Mutational analysis of a nanobody designed against Sigma-70 region 2

The target is Sigma-70 region 2 from Sphingobacterium spiritivorum.

Target sequence: MPKETDYNTLSDQQLMILIGQDDYAGFTALYLRHIQELIQYARRLHTDEEESNDFVQEVFASLWMRRHELNLDTPLAWLYMSVRKQMLHSLRKTKKQRQIH

Starting nanobody, numbered sequentially and not by an antibody scheme: EVQLQASGGGLVQAGGSLRLSCAASRSLFSLPLMGWYRQAPGKQRELVASILLPGVTHYPDSVKGRFAISRDNAENTVYLQMNSLKPEDTAVYYCNTKDYSRRDFWGQGTQVTVSS

Backbone model:
């Protein structure tokens, strides 16, 4: 992509199109745009701050690694759902461990 | 008042290696995106390595396979391992981070000179 692309003016959907074309700067823009909001969301659902940060980071890493297979109409909704899914999976593991009886 | 200090540059023969370091004080260093840039005389500053997340790194083709970025979060330090150096890698190298508003913070650069 040209250096003069103003990623700040692009929608999340437009960023995902560029990300699917291996535009790392586009991915960086999406990440920086939403990372704090997603971390705050994760912390409201889960009290372990470090684990919450890890879940959000794993979700973004997954988005980048799967960028050629994902076709997201609503990238932000996918990010929130993915964080929630990671946290619910973790909670099931913790609950299962406590309920070994 | 973010202070990033790049170090480890020097003069090296073609084919050699250097490892650059970038450290910041704990109180000023908490941002997630780190990068290494270089600027040769008369050229624009260009990205040579970026690390956003564990396992999420990026390199331009000119250095891919030769340069490796790594991050030590416990020490607030980012490294650039440069192998198989070529004269065209001669430049001032800078480390950089961005805040969540995408403002850039730059360290003082370190000169890398690769002789033939």
């Amino acid at each position: 992509m040209p250096k003069e692309t103003d990623y700040n003016t692009l929608s999340d959907q437009q960023l995902m199109i560029l990300i699917g074309q291996d535009d790392y700067a586009g991915f960086t823009a999406l990440y920086l745009r939403h990372i704090q909001e997603l971390i705050q969301y994760a912390r409201r659902l889960h009290t372990d701050e470090e684990e919450s940060n890890d879940f959000v980071q794993e979700v973004f890493a997954s988005l980048w690694m799967r960028r050629h297979e994902l076709n997201l109409d609503t990238p932000l909704a996918w990010l929130y759902m993915s964080v929630r899914k990671q946290m619910l999976h973790s909670l099931r593991k913790t609950k299962k461990q406590r309920q070994i009886h | 008042e973010v202070q990033l200090q790049a170090s480890g540059g020097g003069l090296v023969q073609a084919g050699g290696s250097l490892r650059l370091s970038c450290a910041a004080s704990r109180s000023l260093f908490s941002l997630p995106l780190m990068g290494w840039y270089r600027q040769a005389p008369g050229k624009q500053r260009e990205l040579v390595a970026s690390i956003l997340l564990p396992g999420v790194t990026h390199y331009p083709d000119s250095v891919k396979g030769r340069f490796a970025i790594s991050r030590d979060n416990a020490e607030n330090t980012v490294y650039l391992q440069m192998n198989s150096l070529k004269p065209e890698d001669t430049a001032v190298y800078y480390c950089n981070t961005k805040d969540y508003s995408r403002r850039d913070f730059w360290g003082q650069g370190t000169q890398v000179t690769v002789s033939s």

All structures and binding effects described here are computed, and none has been measured.

Step 1 introduces P54E in CDR2 of the binder, and predicted affinity rises. The starting nanobody cannot be placed reliably on the target, so there are no earlier contacts to compare. In the mutant, E54 rests against target Q57 and lies near target D54, which shares its negative charge. That pairing would normally be repulsive, so the contacts explain the gain poorly. Removing proline may instead free the loop to take a more suitable shape. The mutant becomes the working design.

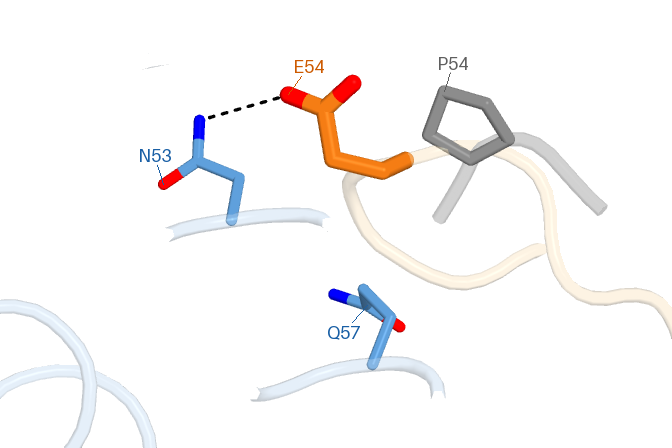
P54E near target N53 and Q57, with the old binder overlaid on the new pose; in all close-ups the old side chain is gray, the new one orange and the target residues blue. Each close-up shows one of several predicted models, with close polar atoms joined by dashes; a bond that most other predictions lack is treated as absent in the text.

Step 2 combines V56I/R102G, in CDR2 and CDR3, and is computed to be strongly unfavorable. Beforehand, binder V56 only grazes target Q57 and A61. Binder R102 is much more engaged, lying against target Y7, A29 and L32 and hydrogen bonding to T28 and the backbone of A25. The double mutant has no dependable binding mode. Glycine can replace neither the long aliphatic stem of arginine nor its hydrogen-bonding tip, which makes R102G the likelier cause, although the mutations are not tested separately. The pair is discarded.

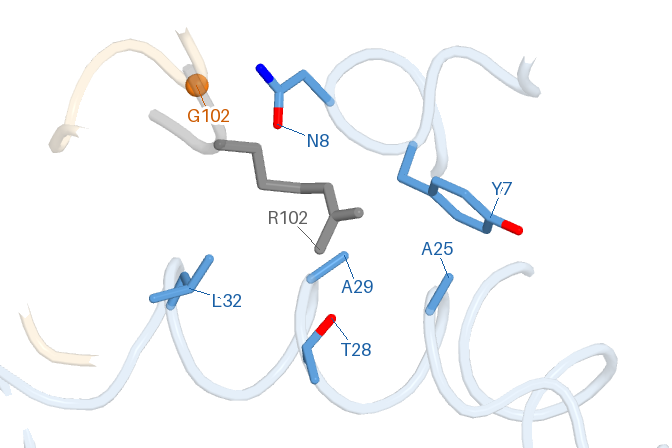
R102G overlaid on the earlier design's pose, among target Y7, N8, A25, T28, A29 and L32.

Step 3 makes Y100E in CDR3, which is predicted to diminish binding sharply. The tyrosine sits against I35 and Q36 on a target helix, and with glutamate in its place the complex is no longer well defined. A broad ring can cover a nonpolar side chain such as isoleucine, whereas a carboxylate is costly to remove from water and probably finds no compensating charge here. The binder keeps Y100.

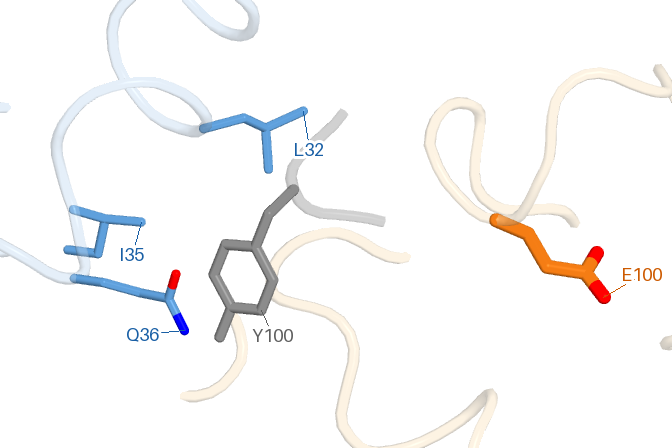
Y100E overlaid on the earlier design's pose, beside target L32, I35 and Q36.

Step 4 combines M34F/V56I, in CDR1 and CDR2, and the predicted effect is positive. Binder position 34 makes no consistent contact with the target as either methionine or phenylalanine. At position 56, the slightly longer isoleucine turns a marginal approach to target Q57 and A61 into real packing, and binder S50 also comes to lie against target Y24. Better filling at position 56 is a plausible explanation, but F34 could contribute from within the nanobody, so neither can be credited alone. The tolerance of I56 here adds to the suspicion that R102G caused the loss in step 2. Both mutations enter the working design.

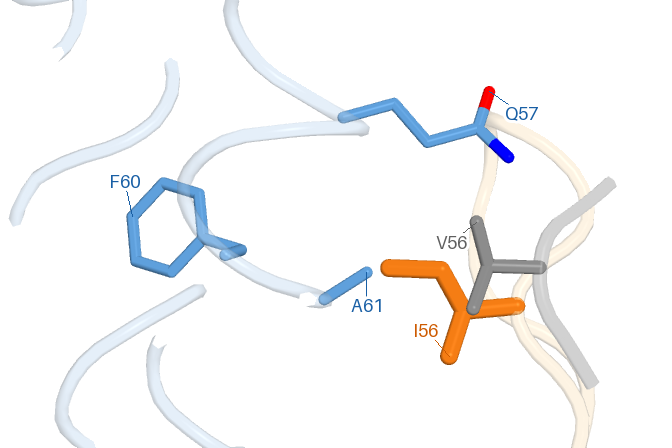
V56I beside target Q57, F60 and A61.

Step 5 places G55E in CDR2, and predicted affinity falls steeply. The glycine makes only glancing contact with target Q57, yet the mutant cannot be positioned with any certainty. So slight a contact does not account for the loss. The loop may need a backbone conformation that glycine adopts easily, or it may lack room for a charged side chain next to its own E54. G55 is retained.

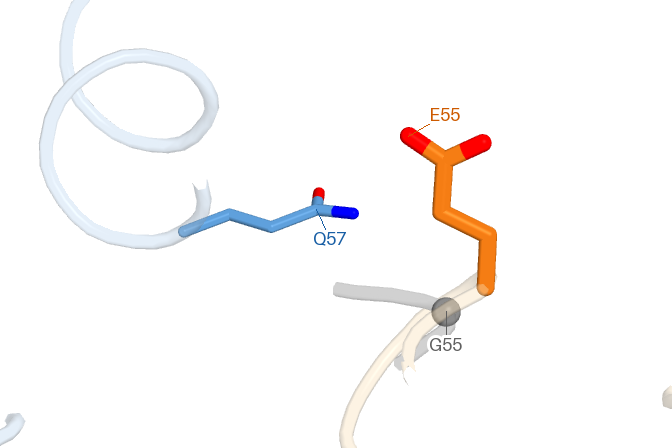
G55E overlaid on the earlier design's pose, near target Q57.

Step 6 combines H58W/D99T, in CDR2 and CDR3, with a strongly negative predicted effect. In the working design, binder H58 leans on target Y24, while binder D99 just reaches target L32. No reliable complex emerges for the double mutant. Tryptophan may be too bulky for the space beside Y24, or the aspartate may help to hold CDR3 in shape, and this step cannot distinguish the two. Neither mutation is kept.

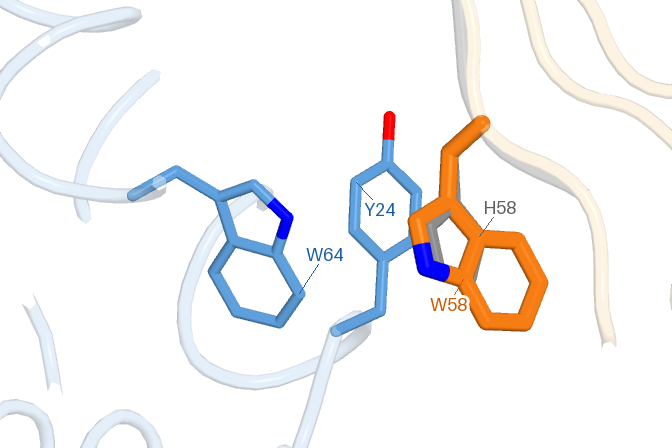
H58W overlaid on the earlier design's pose, beside target Y24 and W64.

Step 7 introduces L53G in CDR2 and is predicted to boost binding greatly. The leucine only skims target Y31, and the glycine likewise only skims Y31 and Q57, so the informative changes involve its neighbors. Binder L52 and I56 both gain contact with target F27, and the L52 backbone forms a hydrogen bond to target Q57. Meanwhile, binder E54 gives up its packing with target Q57, as does binder K98 with target L32. Removing a bulky side chain that contributes little appears to let CDR2 settle, bringing its other aliphatic residues onto an aromatic surface. L53G joins the working design.

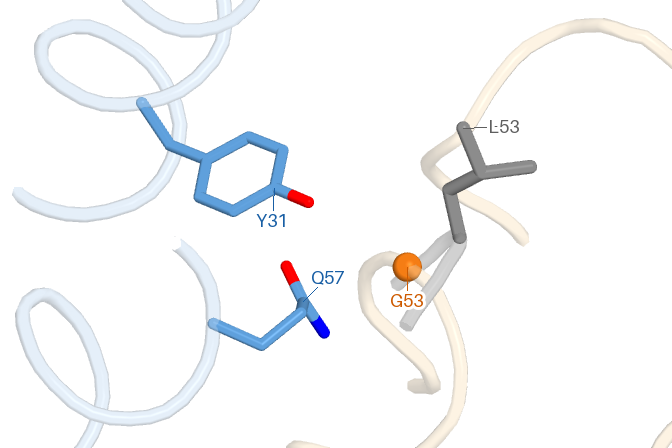
L53G near target Y31 and Q57.

Step 8 tests L52S at the adjacent position, and it is computed to be highly unfavorable. The leucine lies against the rings of target F27 and Y31 while its backbone bonds to target Q57. With serine, the nanobody has no well-supported position on the target. Serine could in principle make the same backbone bond, so the loss probably reflects its small, polar side chain, which cannot cover those rings. L52 stays.

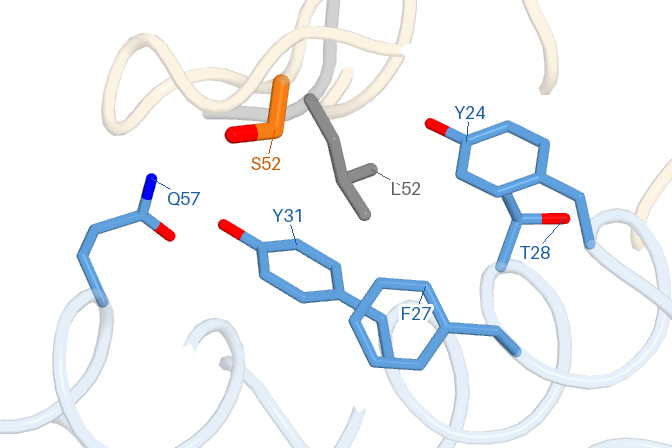
L52S overlaid on the earlier design's pose, among target Y24, F27, T28, Y31 and Q57.

Step 9 makes L33K in CDR1, and predicted affinity falls by a wide margin. The leucine is in close contact with target T28. The lysine mutant adopts a different pose, in which K33 forms salt bridges with target D54 and E58 and lies along Q57. Those interactions look attractive in isolation, but they apparently do not repay the loss of the original arrangement, where a charged group may be hard to accommodate against T28. The working design keeps L33.

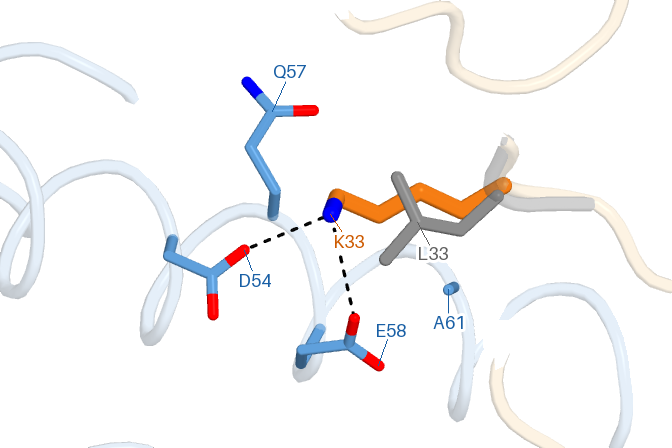
L33K near target D54, Q57, E58 and A61, with the old binder overlaid on the new pose.

Step 10 introduces R102T in CDR3, and the predicted effect is large and negative. The arginine stretches across target Y7 and A29 and hydrogen bonds to T28. Threonine exchanges all of this for a hydrogen bond to target N8, and binder K98 regains contact with target L32. The site seems to reward a side chain long enough to supply nonpolar surface and still reach T28, in keeping with the result for the glycine-containing pair in step 2. R102 is retained.

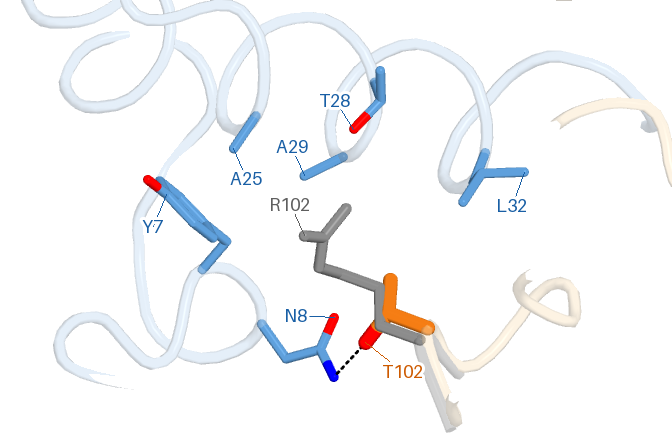
R102T among target Y7, N8, A25, T28, A29 and L32.

Step 11 tests S101N in CDR3, and predicted affinity is essentially unchanged. Serine and asparagine both hydrogen bond to target N8 through their backbone. Since the bond does not use the binder side chain, exchanging one small, neutral, polar residue for another plausibly leaves it undisturbed. With no clear gain, the working design keeps S101.

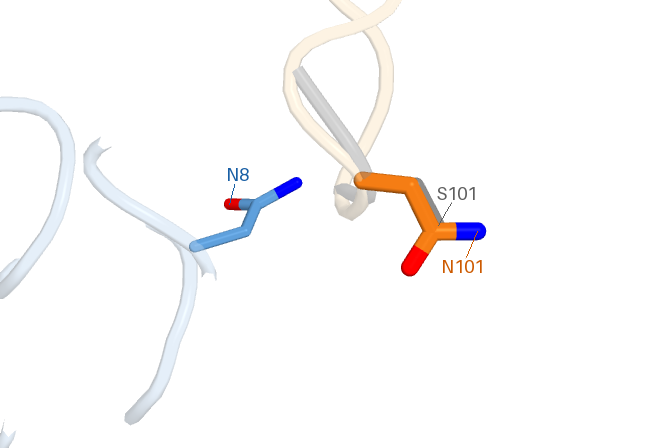
S101N beside target N8.

Step 12 makes S101D at the same position and is predicted to diminish binding markedly. The backbone hydrogen bond to target N8 gives way to a faint contact. Elsewhere, binder L52 gains contact with target T28 and binder I56 with target Q57, evidently without making up the difference. Aspartate is close in size and shape to the tolerated asparagine, which points to its negative charge as the likely problem. The mutation is dropped.

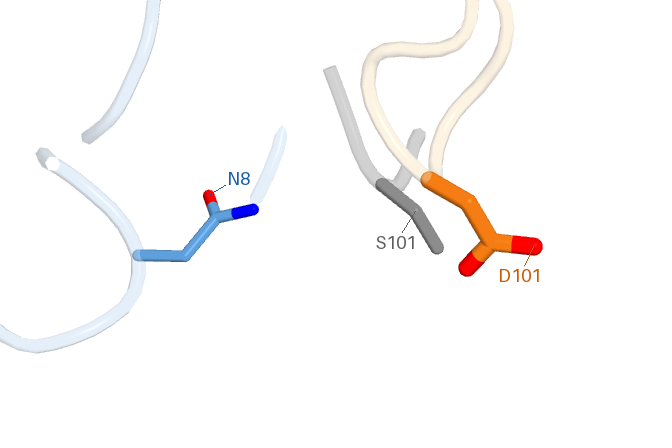
S101D beside target N8.

Step 13 introduces S101G, which is computed to be strongly unfavorable. The bond to target N8 disappears, and the glycine makes no persistent contact with the target. Glycine has the backbone atoms needed for that bond, but its flexibility may keep the loop from presenting them properly. Taken together, the variants at position 101 suggest that even a backbone contact depends on the side chain, here preferably a small, uncharged, polar one. Serine remains in place.

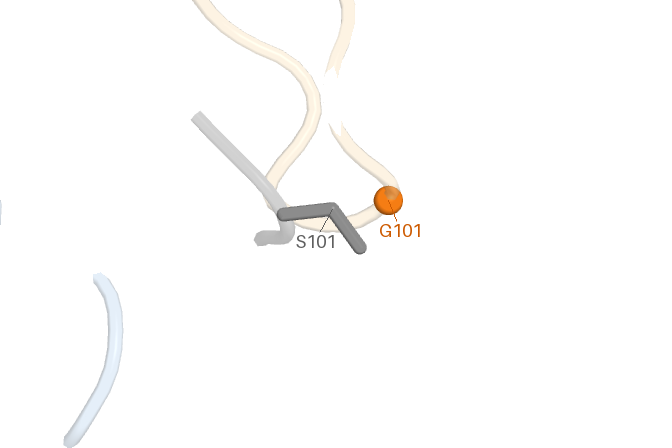
S101G with the old binder overlaid on the new pose and no target residue near enough to be drawn.

Step 14 places Y100I in CDR3, and predicted affinity falls sharply. In the current working design the tyrosine covers target L32, I35 and Q36, whereas the isoleucine mutant yields no trustworthy pose. Both a charged replacement, in step 3, and a hydrophobic one have now had this effect. Nonpolar character alone therefore seems insufficient, and the reach and flat face of the ring probably matter. Y100 is kept.

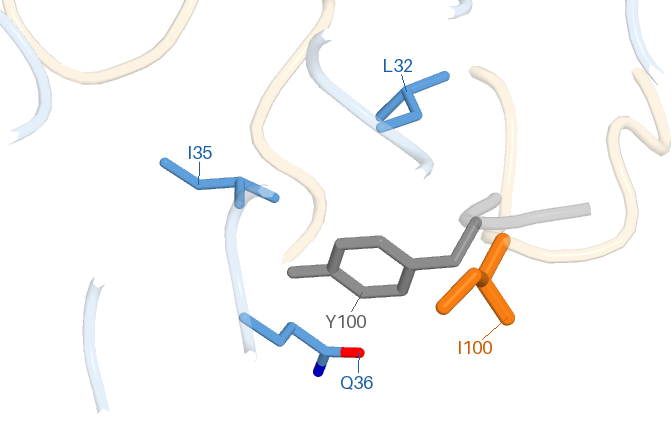
Y100I overlaid on the earlier design's pose, beside target L32, I35 and Q36.

Step 15 tests H58F in CDR2, and its predicted effect is strongly negative. Histidine contacts target Y24, and phenylalanine preserves that contact while also reaching target W64. Binder L52 additionally meets target T28. These added contacts do not explain the loss. One possibility is that the position suits the smaller, polar imidazole better than a purely hydrocarbon ring. The binder keeps H58.

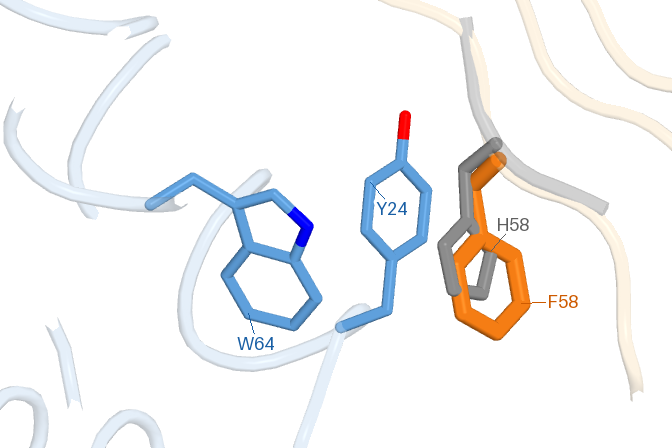
H58F beside target Y24 and W64.

Step 16 makes I56H in CDR2 and is predicted to diminish binding substantially. Isoleucine fits into a hydrophobic patch formed by target F27, F60 and A61, of which histidine retains only A61. The backbone bond from binder L52 to target Q57 is lost too, along with the contact between binder Y100 and target L32. In exchange, binder K98 meets target L32 and binder R102 bonds to the backbone of target A25. A flat, polar ring probably fills this patch less well than a branched aliphatic group, and the disturbance seems to spread to CDR3. I56 is retained.

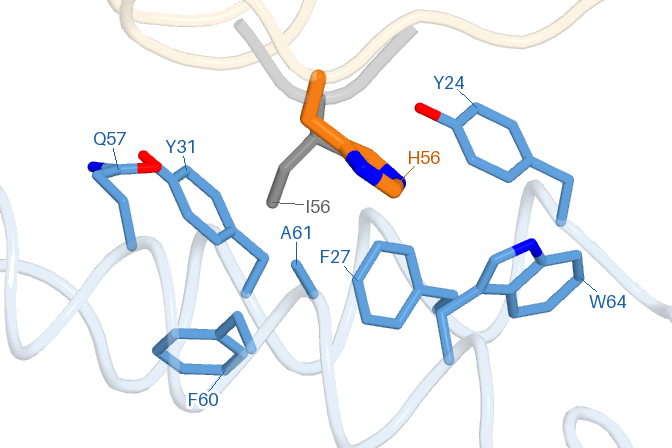
I56H among target residues including F27, Q57, F60, A61 and W64.

Step 17 introduces H58Y, which is computed to be unfavorable. Like phenylalanine, tyrosine keeps the histidine's contact with target Y24 and adds one with W64, but the predicted penalty is smaller. Its hydroxyl may restore some of the polarity of histidine, although the contacts do not show why the two rings differ. Every larger aromatic tried here accompanies a loss, including tryptophan as part of the pair in step 6. H58 stays in the working design.

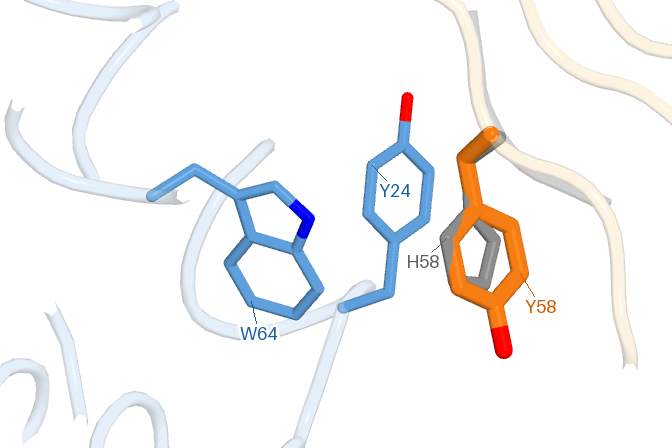
H58Y beside target Y24 and W64.

Step 18 places G53M in CDR2, and predicted affinity falls steeply. Methionine, like glycine, makes only light contact with target Y31 and Q57. Binder I56, however, separates from target F27, and binder Y100 from target L32. New contacts of binder L47 with target Y24 and binder K98 with target L32 do not appear to compensate. This partly reverses the changes of step 7 and supports the inference that a large side chain at position 53, whether leucine or methionine, keeps the loop from seating well. G53 is kept.

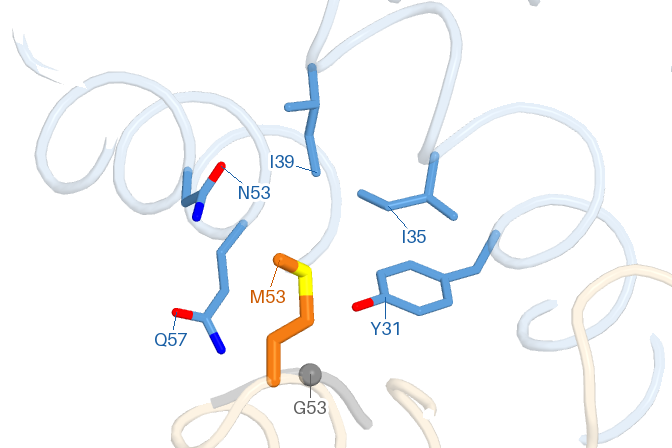
G53M among target Y31, I35, I39, N53 and Q57.

Step 19 combines P32R/S50N, in CDR1 and CDR2, and the predicted effect is heavily negative. Beforehand, binder P32 nestles against target Y31 and L32, and binder S50 both touches and hydrogen bonds to target Y24. In the mutant, R32 instead forms a salt bridge with target D54 and lies along Q57, while N50 stays against Y24 without the hydrogen bond. The pose shifts, so that binder I56 trades target F60 for W64, binder Y100 trades target L32 for I39, and binder K98 picks up L32. The backbone bond from binder L52 to target Q57 also breaks. As in step 9, a new salt bridge accompanies an altered pose and weaker predicted binding, although here either mutation could be responsible. Both are discarded.

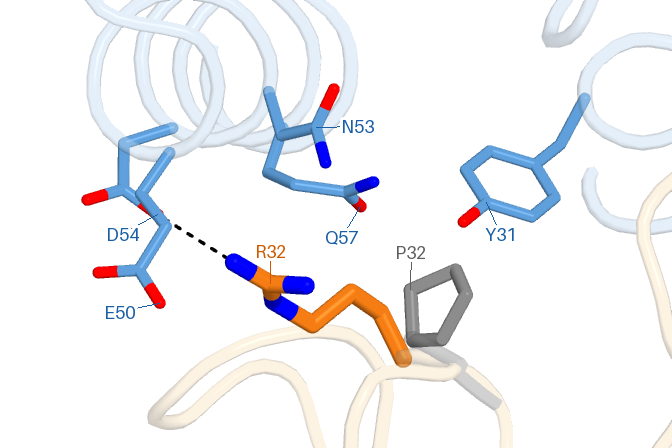
P32R near target Y31, E50, N53, D54 and Q57, with the old binder overlaid on the new pose.

The best design overall is the working design established in step 7, which carries M34F/L53G/P54E/V56I. It is predicted to bind far better than the starting nanobody, and its interface is modelled with confidence.

Final sequence: EVQLQASGGGLVQAGGSLRLSCAASRSLFSLPLFGWYRQAPGKQRELVASILGEGITHYPDSVKGRFAISRDNAENTVYLQMNSLKPEDTAVYYCNTKDYSRRDFWGQGTQVTVSS

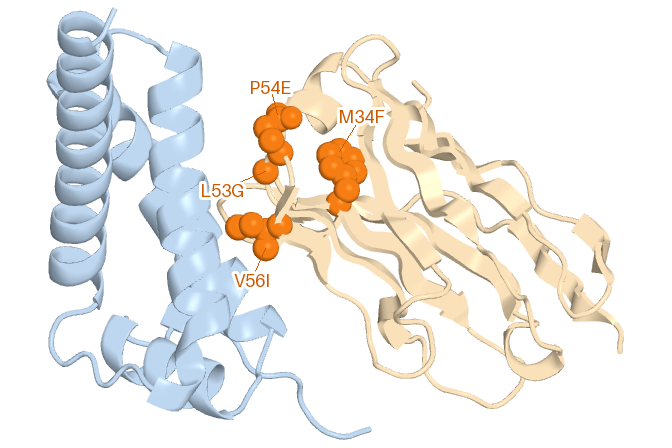
The whole final complex, with the target in pale blue, the binder in pale orange and the side chains that differ from the start as orange spheres.

The predictions favor a binder that covers the aromatic and aliphatic surface of the target's helices with closely fitting side chains, supported by hydrogen bonds. In CDR2, this means leucine at position 52 against target F27 and Y31, with its backbone bonded to Q57, and a branched aliphatic residue at position 56, here isoleucine, against target F27, F60 and A61. Target Y24 is met by binder S50 and H58, with histidine preferred to larger rings. Loop shape appears to matter alongside direct contact, since glycine is favored at binder positions 53 and 55, and glutamate over proline at 54, although none is a main contact in the final complex.

In CDR3, the predictions favor the aromatic ring of Y100 over target L32, I35 and Q36, serine or asparagine at position 101 to preserve the backbone bond to target N8, and the long side chain of R102 across target Y7 and A29 with its bond to T28. In CDR1, nonpolar P32 covers target Y31 and L32, and binder L33 covers target T28, while the separate contribution of binder F34 is unknown.

The predictions disfavor bulk at binder position 53, polar replacements at 52 and 56, shorter side chains at 100 and 102, glycine at 101, and negative charge at 55, 100 or 101. They also disfavor the variants that reach from CDR1 toward target D54 with a basic residue. Against this target, an added contact or salt bridge is not expected to help when it displaces the existing hydrophobic fit.